# Minibinder mutations against 3-hydroxyacyl-[acyl-carrier-protein] dehydratase

The target is 3-hydroxyacyl-[acyl-carrier-protein] dehydratase from Actinomycetes.

Target sequence: MTVHLDRPAEVGPGQPGAVDAVRDDTGARAVSPVAGAVHRTGPAEVTFTVSADEPVFAGHYPNFPIFPGMCVLEIAHRGALLTAPEPGLALAAMKSARFTAPVFAGDRLTVAVDWKRDRERWTCVARARAGDRDVAVVRLDYRAGGDR

Starting minibinder: MSKIREIFSLALEIDREMGKGKSAPSKYKRLLELIMEVFGVKDEKEAEEIARALMFGNFDVEFFAQ

The predicted pose of the binder on its target:
């Protein structure tokens, strides 16, 4: 297997947890919208603490108190990879997203995942909560490894 | 996934320009085009609703890919 060299210019702030908790296979092509680390807290659960220092907040201070939906989707994707039923799964599609409440700096997101096999693919349903507040439900399709 | 990443990257670029008091109309038009392609949406108003959820955290919104 040939591994593309990741760029040293990583998107995270260099925190040890970020390196250990999430390493998706996007390579070095795109800047991640999320700097913090996603932590696996169980077989089907991950958490993420929304720091006020997240890069998305700096662009719109003080006009942007709400954590963007694209960041929630990135966290769901990282949570899916951390809980994947087999190695080497690659995101094939985002089938749906529903956002039901705002996410603020200081919130601790808990994402519960449910994996189901669908023929040659896997579907991950990720349900994000901030405390008792339901935040999002995201359905992601993954294909088995190989070149992607 | 590269189109999803392109959507995110473009949204971040637009966000950064807005933070500097600038507009990015060409980038925004492309963002809407990508959203319409990825999510199978022909209505520009619906594409803008998706863009606002992705970029600004708007909620009470649901969308499905093709």
């Amino acid at each position: 297997m040939t591994v593309h060299l990741d760029r040293p210019a990583e998107v995270g702030p260099g925190q040890p947890g970020a390196v250990d908790a999430v390493r998706d296979d996007t390579g070095a092509r795109a800047v991640s919208p999320v700097a913090g680390a996603v932590h696996r807290t169980g077989p089907a659960e991950v958490t993420f603490t929304v720091s006020a220092d997240e890069p998305v907040f700096a662009g719109h201070y003080p006009n942007f108190p709400i954590f963007p939906g694209m960041c929630v989707l990135e966290i769901a994707h990282r949570g899916a990879l951390l809980t994947a039923p087999e190695p080497g799964l690659a995101l094939a599609a985002m089938k749906s997203a529903r956002f039901t409440a705002p996410v603020f700096a200081g919130d601790r997101l808990t994402v519960a995942v449910d994996w189901k096999r669908d023929r040659e693919r896997w579907t991950c349903v990720a349900r994000a909560r901030a405390g008792d507040r339901d935040v999002a439900v995201v359905r992601l399709d993954y294909r088995a490894g190989g070149d992607r | 996934m590269s189109k999803i990443r392109e959507i995110f990257s473009l949204a971040l670029e637009i966000d950064r320009e807005m933070g500097k008091g600038k507009s990015a109309p060409s980038k925004y038009k492309r963002l809407l085009e990508l959203i319409m392609e990825v999510f199978g949406v022909k209505d520009e108003k619906e594409a803008e609703e998706i863009a606002r959820a992705l970029m600004f955290g708007n909620f009470d919104v649901e969308f499905f890919a093709q």

Every structure and every effect on binding described here comes from calculation rather than experiment.

## The strand and the helices beside it

The first design carries Val61→Ser and is predicted to weaken binding relative to the starting sequence, our initial reference. Val61 sits in the binder's strand, where it hydrogen-bonds backbone to backbone with target Phe99 and also packs against it. With serine, the binder cannot be placed reliably on the target. Serine has the same backbone groups, so the likely costs are lost hydrophobic contact and a lower preference for strand geometry.

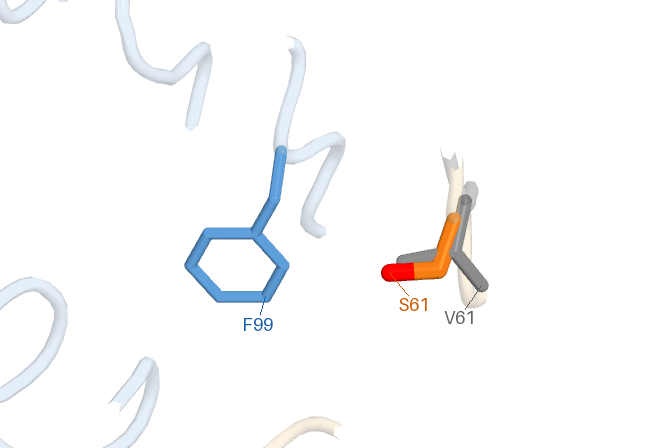
Val61→Ser beside target Phe99, with the old side chain in gray, the new one in orange and the target in blue. These views use one predicted model apiece and draw its polar contacts as dashes; the text follows the consensus of the predictions, so the two can differ.

One position earlier in the strand, Asp60→Glu is disfavored by the calculation. Asp60 also pairs with the backbone of target Phe99, while the glutamate version has no dependable docked structure. The charge is unchanged and the original contact uses the main chain, so the contacts do not explain this result.

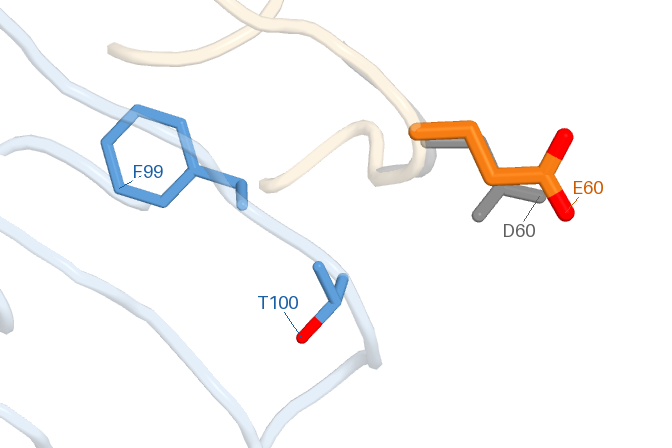
Asp60→Glu near target Phe99 and Thr100.

The same exchange in helix 1, Asp15→Glu, is predicted to be damaging. Asp15 rests against target His60 and hydrogen-bonds to it. The mutant's placement is uncertain, but an extra methylene could push the carboxylate beyond the spot where it fits.

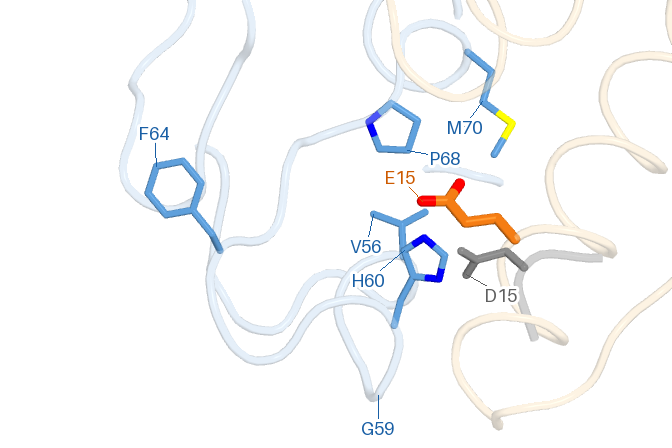
Asp15→Glu with nearby target residues, including Val56, His60 and Met70.

Leu54→Ser, in helix 3, is predicted to weaken binding. Leu54 makes main-chain hydrogen bonds to target Gly69 and Met70 and lies against Met70. No trustworthy complex emerges with serine. Leucine probably supplies nonpolar cover that helps hold those bonds in place, which a small hydroxyl side chain would not.

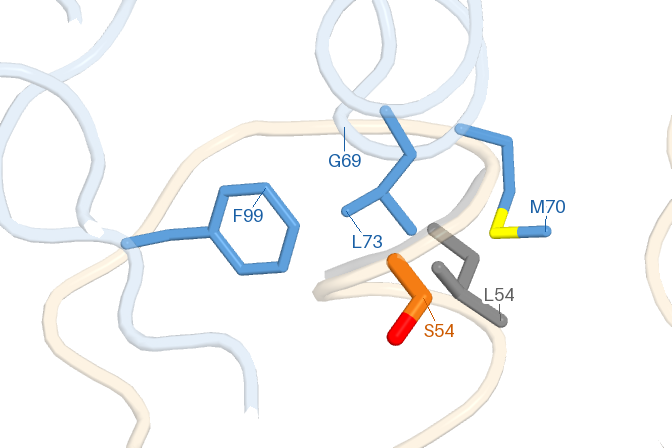
Leu54→Ser among target Gly69, Met70, Leu73 and Phe99.

## Strand side chains and the preceding loop

Glu62→Gln is disfavored by the calculation. In the reference, Glu62 lies along target Arg98 and forms a salt bridge with it. Glutamine keeps roughly the same shape without the charge, and the binding mode becomes uncertain, suggesting that the attraction to arginine matters.

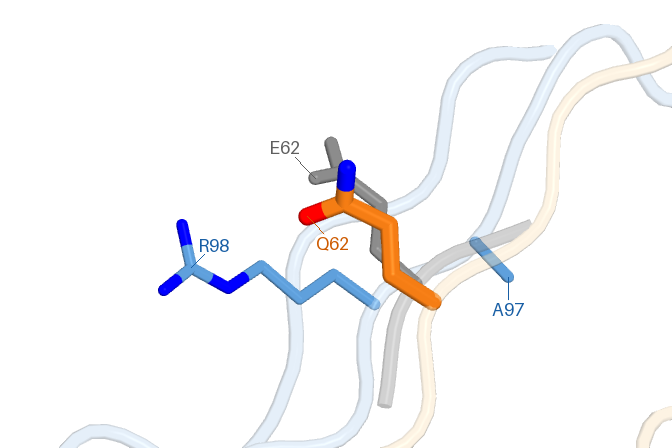
Glu62→Gln opposite target Ala97 and Arg98.

Next along the strand, Phe63→Asp is predicted to be damaging. Phe63 nestles against target Met94, Ala97 and Phe99 while pairing with the backbone of Ala97. The aspartate design cannot be positioned with confidence. A carboxylate in this greasy patch would presumably give up its water and get little in return.

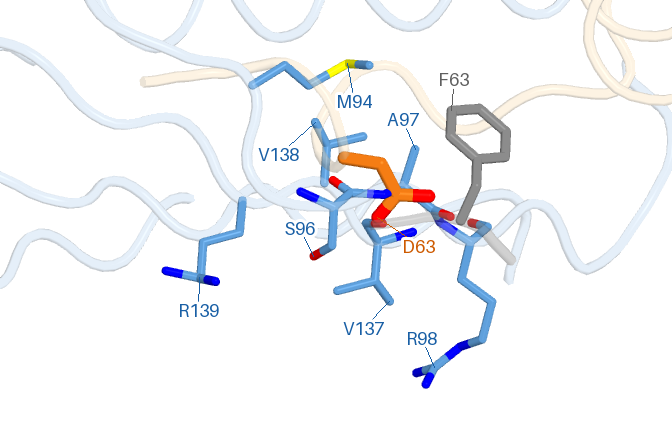
Phe63→Asp laid onto the reference pose, near target residues including Met94, Ala97 and Val138.

Back at binder position 60, Asp60→Tyr is predicted to weaken binding. The model no longer settles on a complex, so the backbone pairing with target Phe99 cannot be assessed. Both a longer acid and a neutral aromatic fall short here. Aspartate may suit the local conformation where the loop enters the strand, though the contacts do not establish that.

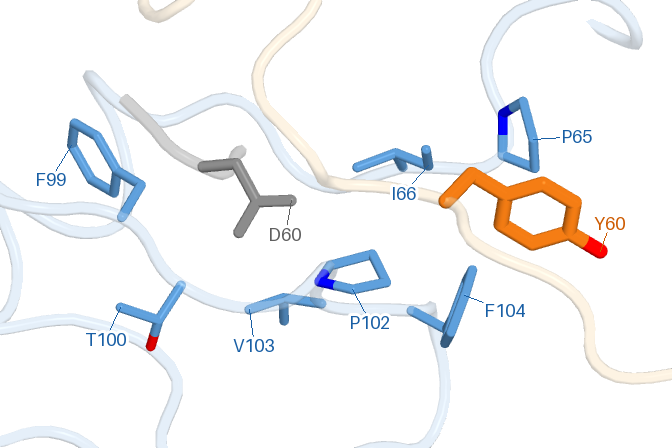
Asp60→Tyr laid onto the reference pose, near target residues including Ile66, Phe99, Pro102 and Phe104.

In that binder loop, Gly57→Arg is disfavored by the calculation. Gly57 only grazes the target stretch from Ile66 to Gly69, and the arginine design has no reliable placement. There may be too little room for a long side chain, or the loop may need backbone angles that glycine adopts most easily.

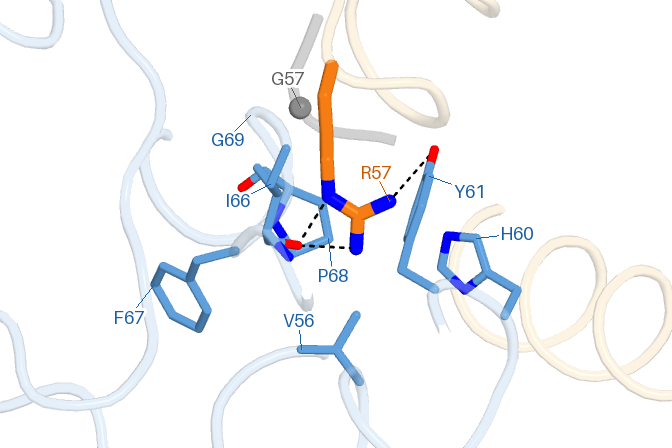
Gly57→Arg beside target residues including His60, Ile66, Phe67 and Pro68.

## Helix 1 and the far end of the strand

The double mutation Asp15→Asn/Phe64→Glu is predicted to strengthen binding, and this design becomes the reference. In helix 1, Asn15 gives up aspartate's hydrogen bond and packing with target His60 and lies against target Val56 and Met70. In the strand, Glu64 touches target Ser96, as the phenylalanine does in the starting design. Elsewhere, binder Arg5 loses its salt bridge to target Glu74, and binder Phe8 and Ala11 lose contact with Met70.

A neutral amide may sit more comfortably than a carboxylate beside valine and methionine, and glutamate may suit a site next to a polar serine. Because the mutations arrive together, neither can take the credit alone.

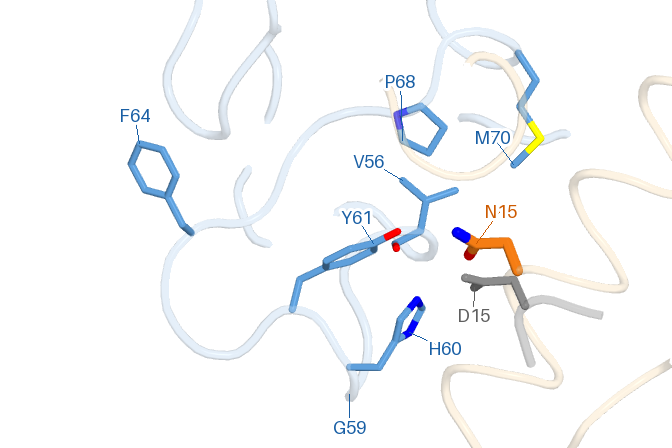
Asp15→Asn with surrounding target residues, including Val56, His60 and Met70.

From this reference, Asn15→Glu is predicted to be severely damaging. Glu15 keeps the contacts with target Val56 and Met70 and also reaches His60, while binder Met1 comes away from target Leu91. Touching more of the target at one position is thus no guarantee of improvement. Glutamate has now lost to both aspartate and asparagine, which suggests that the site prefers a short side chain, with charge near nonpolar residues a possible added cost.

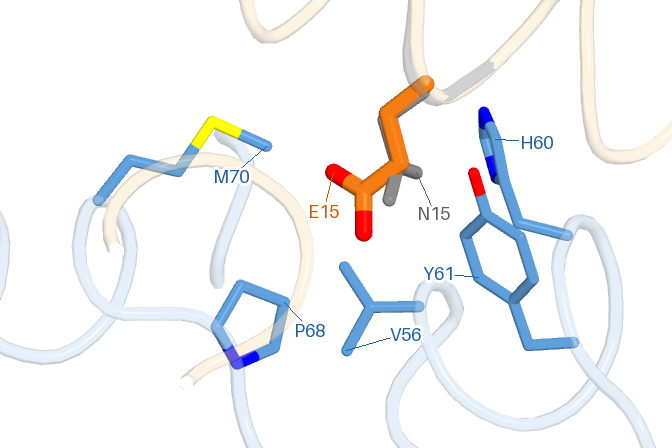
Asn15→Glu near target Val56, His60 and Met70, with the reference binder laid onto the new pose.

## Helices 2 and 3, the loops and the strand

Val38→Leu/Asn58→Ser is strongly disfavored by the calculation. Val38, in helix 2, has no persistent contact with the target, and Asn58, in the loop before the strand, only brushes target Phe99. Even so, the pair leaves the docking unresolved. Direct contacts do not account for this, and an effect on the binder's own shape is one possibility.

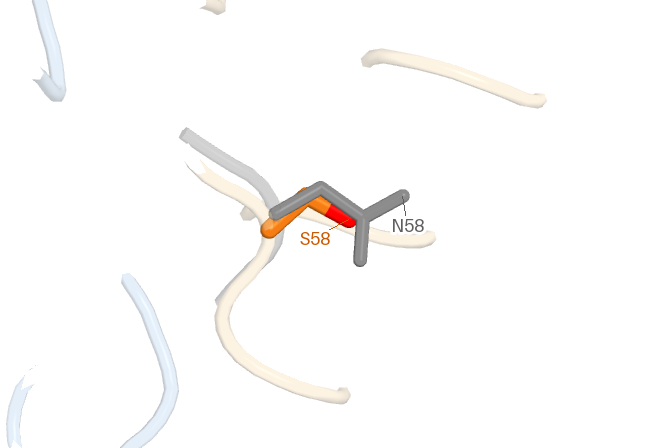
The Asn58→Ser mutation of the pair, with no target residue near enough to show.

Reversing a strand charge with Glu62→Lys is predicted to weaken binding. In the current reference, Glu62 leans on target Arg98 without a steady salt bridge. Lysine keeps that contact but brings a positive charge close to the arginine. Together with the glutamine result, this points to a preference for an acid here.

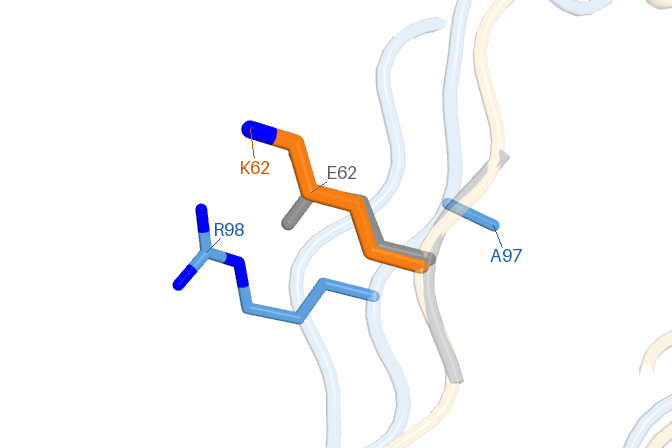
Glu62→Lys opposite target Ala97 and Arg98.

Asn58→Leu/Ala65→Ile changes the loops on either side of the strand and is predicted to be highly damaging. Asn58 has only its glancing contact with target Phe99, whereas Ala65 sits against target Lys95 and pairs with its backbone. The mutant gives no credible bound arrangement. Branched isoleucine might crowd that pairing, or leucine might distort the earlier loop, and this design cannot separate the two.

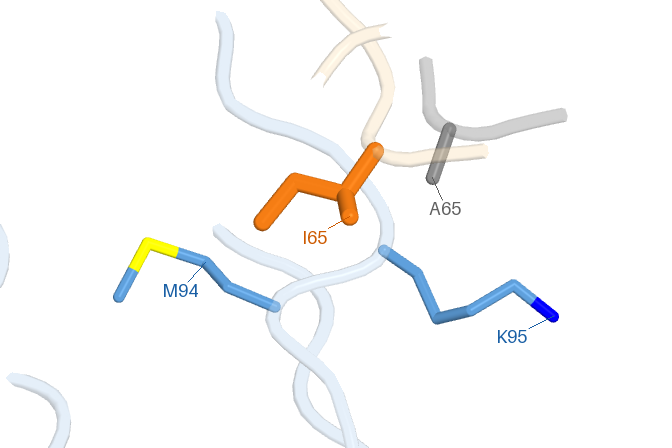
Ala65→Ile next to target Met94 and Lys95.

In helix 3, Ala53→Tyr/Met55→Val is predicted to weaken binding greatly. Ala53 hydrogen-bonds through its backbone to target Gly69 and touches target Phe99, while Met55 just skims target Pro68. The new design cannot be docked with any certainty. Tyrosine may be too bulky for such a close approach, and valine is a poorer helix former than methionine, so either could contribute.

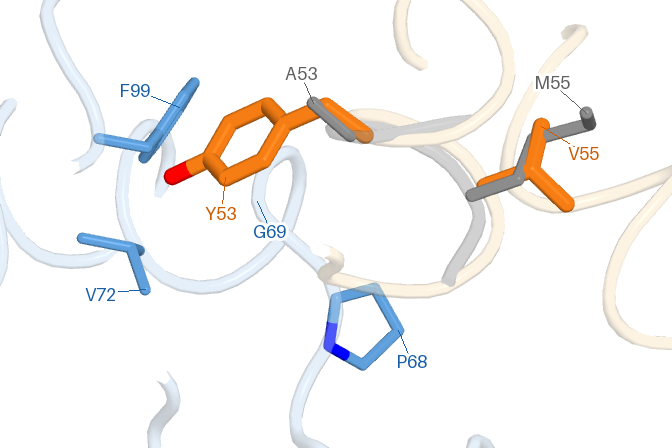
Ala53→Tyr/Met55→Val laid onto the reference pose, beside target Pro68, Gly69, Val72 and Phe99.

## Around target Phe99

Asn58→Ser on its own is disfavored by the calculation. Serine brushes target Phe99 as lightly as asparagine does, so the contacts offer no explanation. The penalty is smaller than for Val38→Leu/Asn58→Ser, which implies that the helix 2 mutation adds harm of its own in that pair.

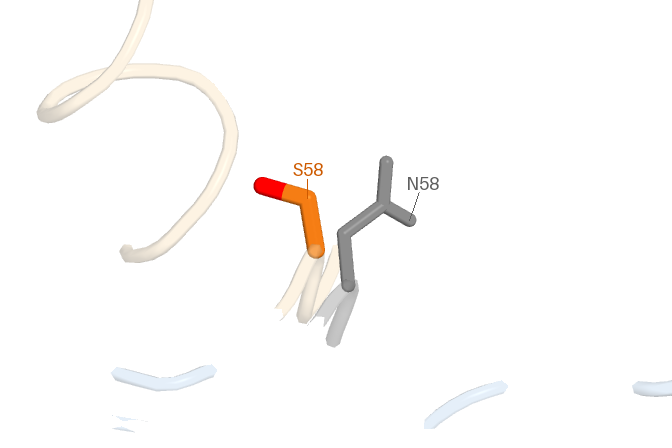
Asn58→Ser alone, with no target residue close enough to draw.

Its loop neighbor Phe59→Ile is predicted to be damaging. Phe59 spreads across target Phe99, Thr100, Ala101 and Pro102. Isoleucine retains all of these except Phe99, and binder Phe56 also loses a contact with target Tyr61. The broad ring seems to span this surface better than a compact, branched side chain.

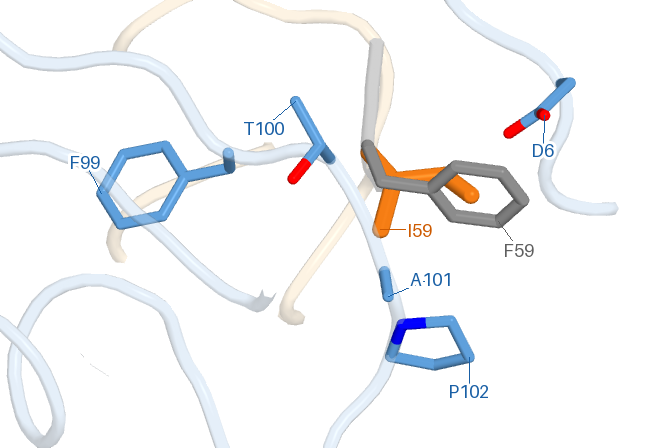
Phe59→Ile against target Phe99, Thr100, Ala101 and Pro102.

In the strand, Phe63→Met is predicted to be highly advantageous, and the mutation is kept. In the reference, Phe63 touches target Ala97 and Phe99 but no longer reaches Met94 as it does in the starting design. Methionine restores that contact, keeps the others and preserves the backbone pairing with Ala97. Given the aspartate result, the patch appears to want a hydrophobic residue, and a flexible one may fit better than a rigid ring.

More distant changes may contribute too. Binder Arg5 gains a hydrogen bond to the backbone of target Gly17 and a salt bridge to target Asp20, and binder Phe8 meets target Val19. Meanwhile, binder Ala53 and Phe59 lose their packing against Phe99, so losing that contact is probably not the whole explanation for Phe59→Ile.

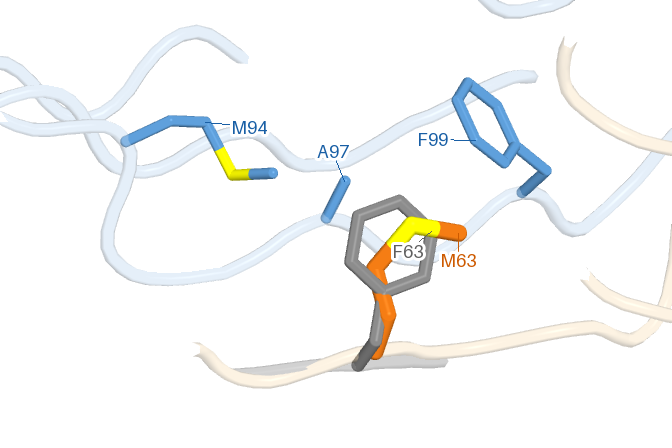
Phe63→Met among target Met94, Ala97 and Phe99.

## The whole interface

The best design overall carries Asp15→Asn/Phe63→Met/Phe64→Glu. The calculation strongly favors it over the start, and its interface is modelled with confidence.

Final sequence: MSKIREIFSLALEINREMGKGKSAPSKYKRLLELIMEVFGVKDEKEAEEIARALMFGNFDVEMEAQ

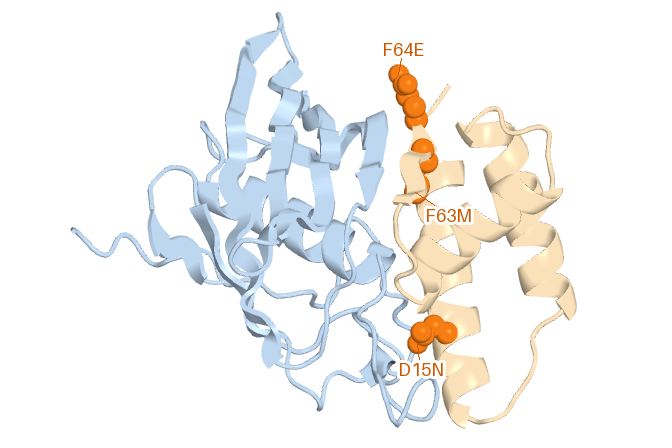
The final complex, with the target in pale blue, the binder in pale orange and the side chains that differ from the start as orange spheres.

The predictions favor a binder whose residues 60 to 65 run along the target's strand, pairing with the backbone of target Phe99, Ala97 and Lys95. Of the binder side chains tried, they prefer aspartate at 60, nonpolar valine at 61, an acid at 62 opposite target Arg98, and flexible, hydrophobic methionine at 63. Glu64 and the small Ala65 are supported only by paired mutations.

A second anchor comes from binder Ala53 and Leu54, which bond to the target backbone at Gly69 and, for Leu54, Met70. Nearby, binder Phe56 lies on target His60, and the calculation favors keeping Gly57, Asn58 and an aromatic Phe59 in the binder's loop. Binder position 15 does best in these designs with a short, neutral amide beside target Val56 and Met70. Binder Met1, Ile4, Phe8, Leu12 and Phe39 add hydrophobic contact and Arg5 adds a salt bridge, although no mutation tests them.

The predictions argue against glutamate at binder position 15, small polar or charged replacements at 54, 61 and 63, removing or reversing the charge at 62, and larger side chains at 57 and 60. Less certainly, they also argue against added bulk at 38, 53 and 65.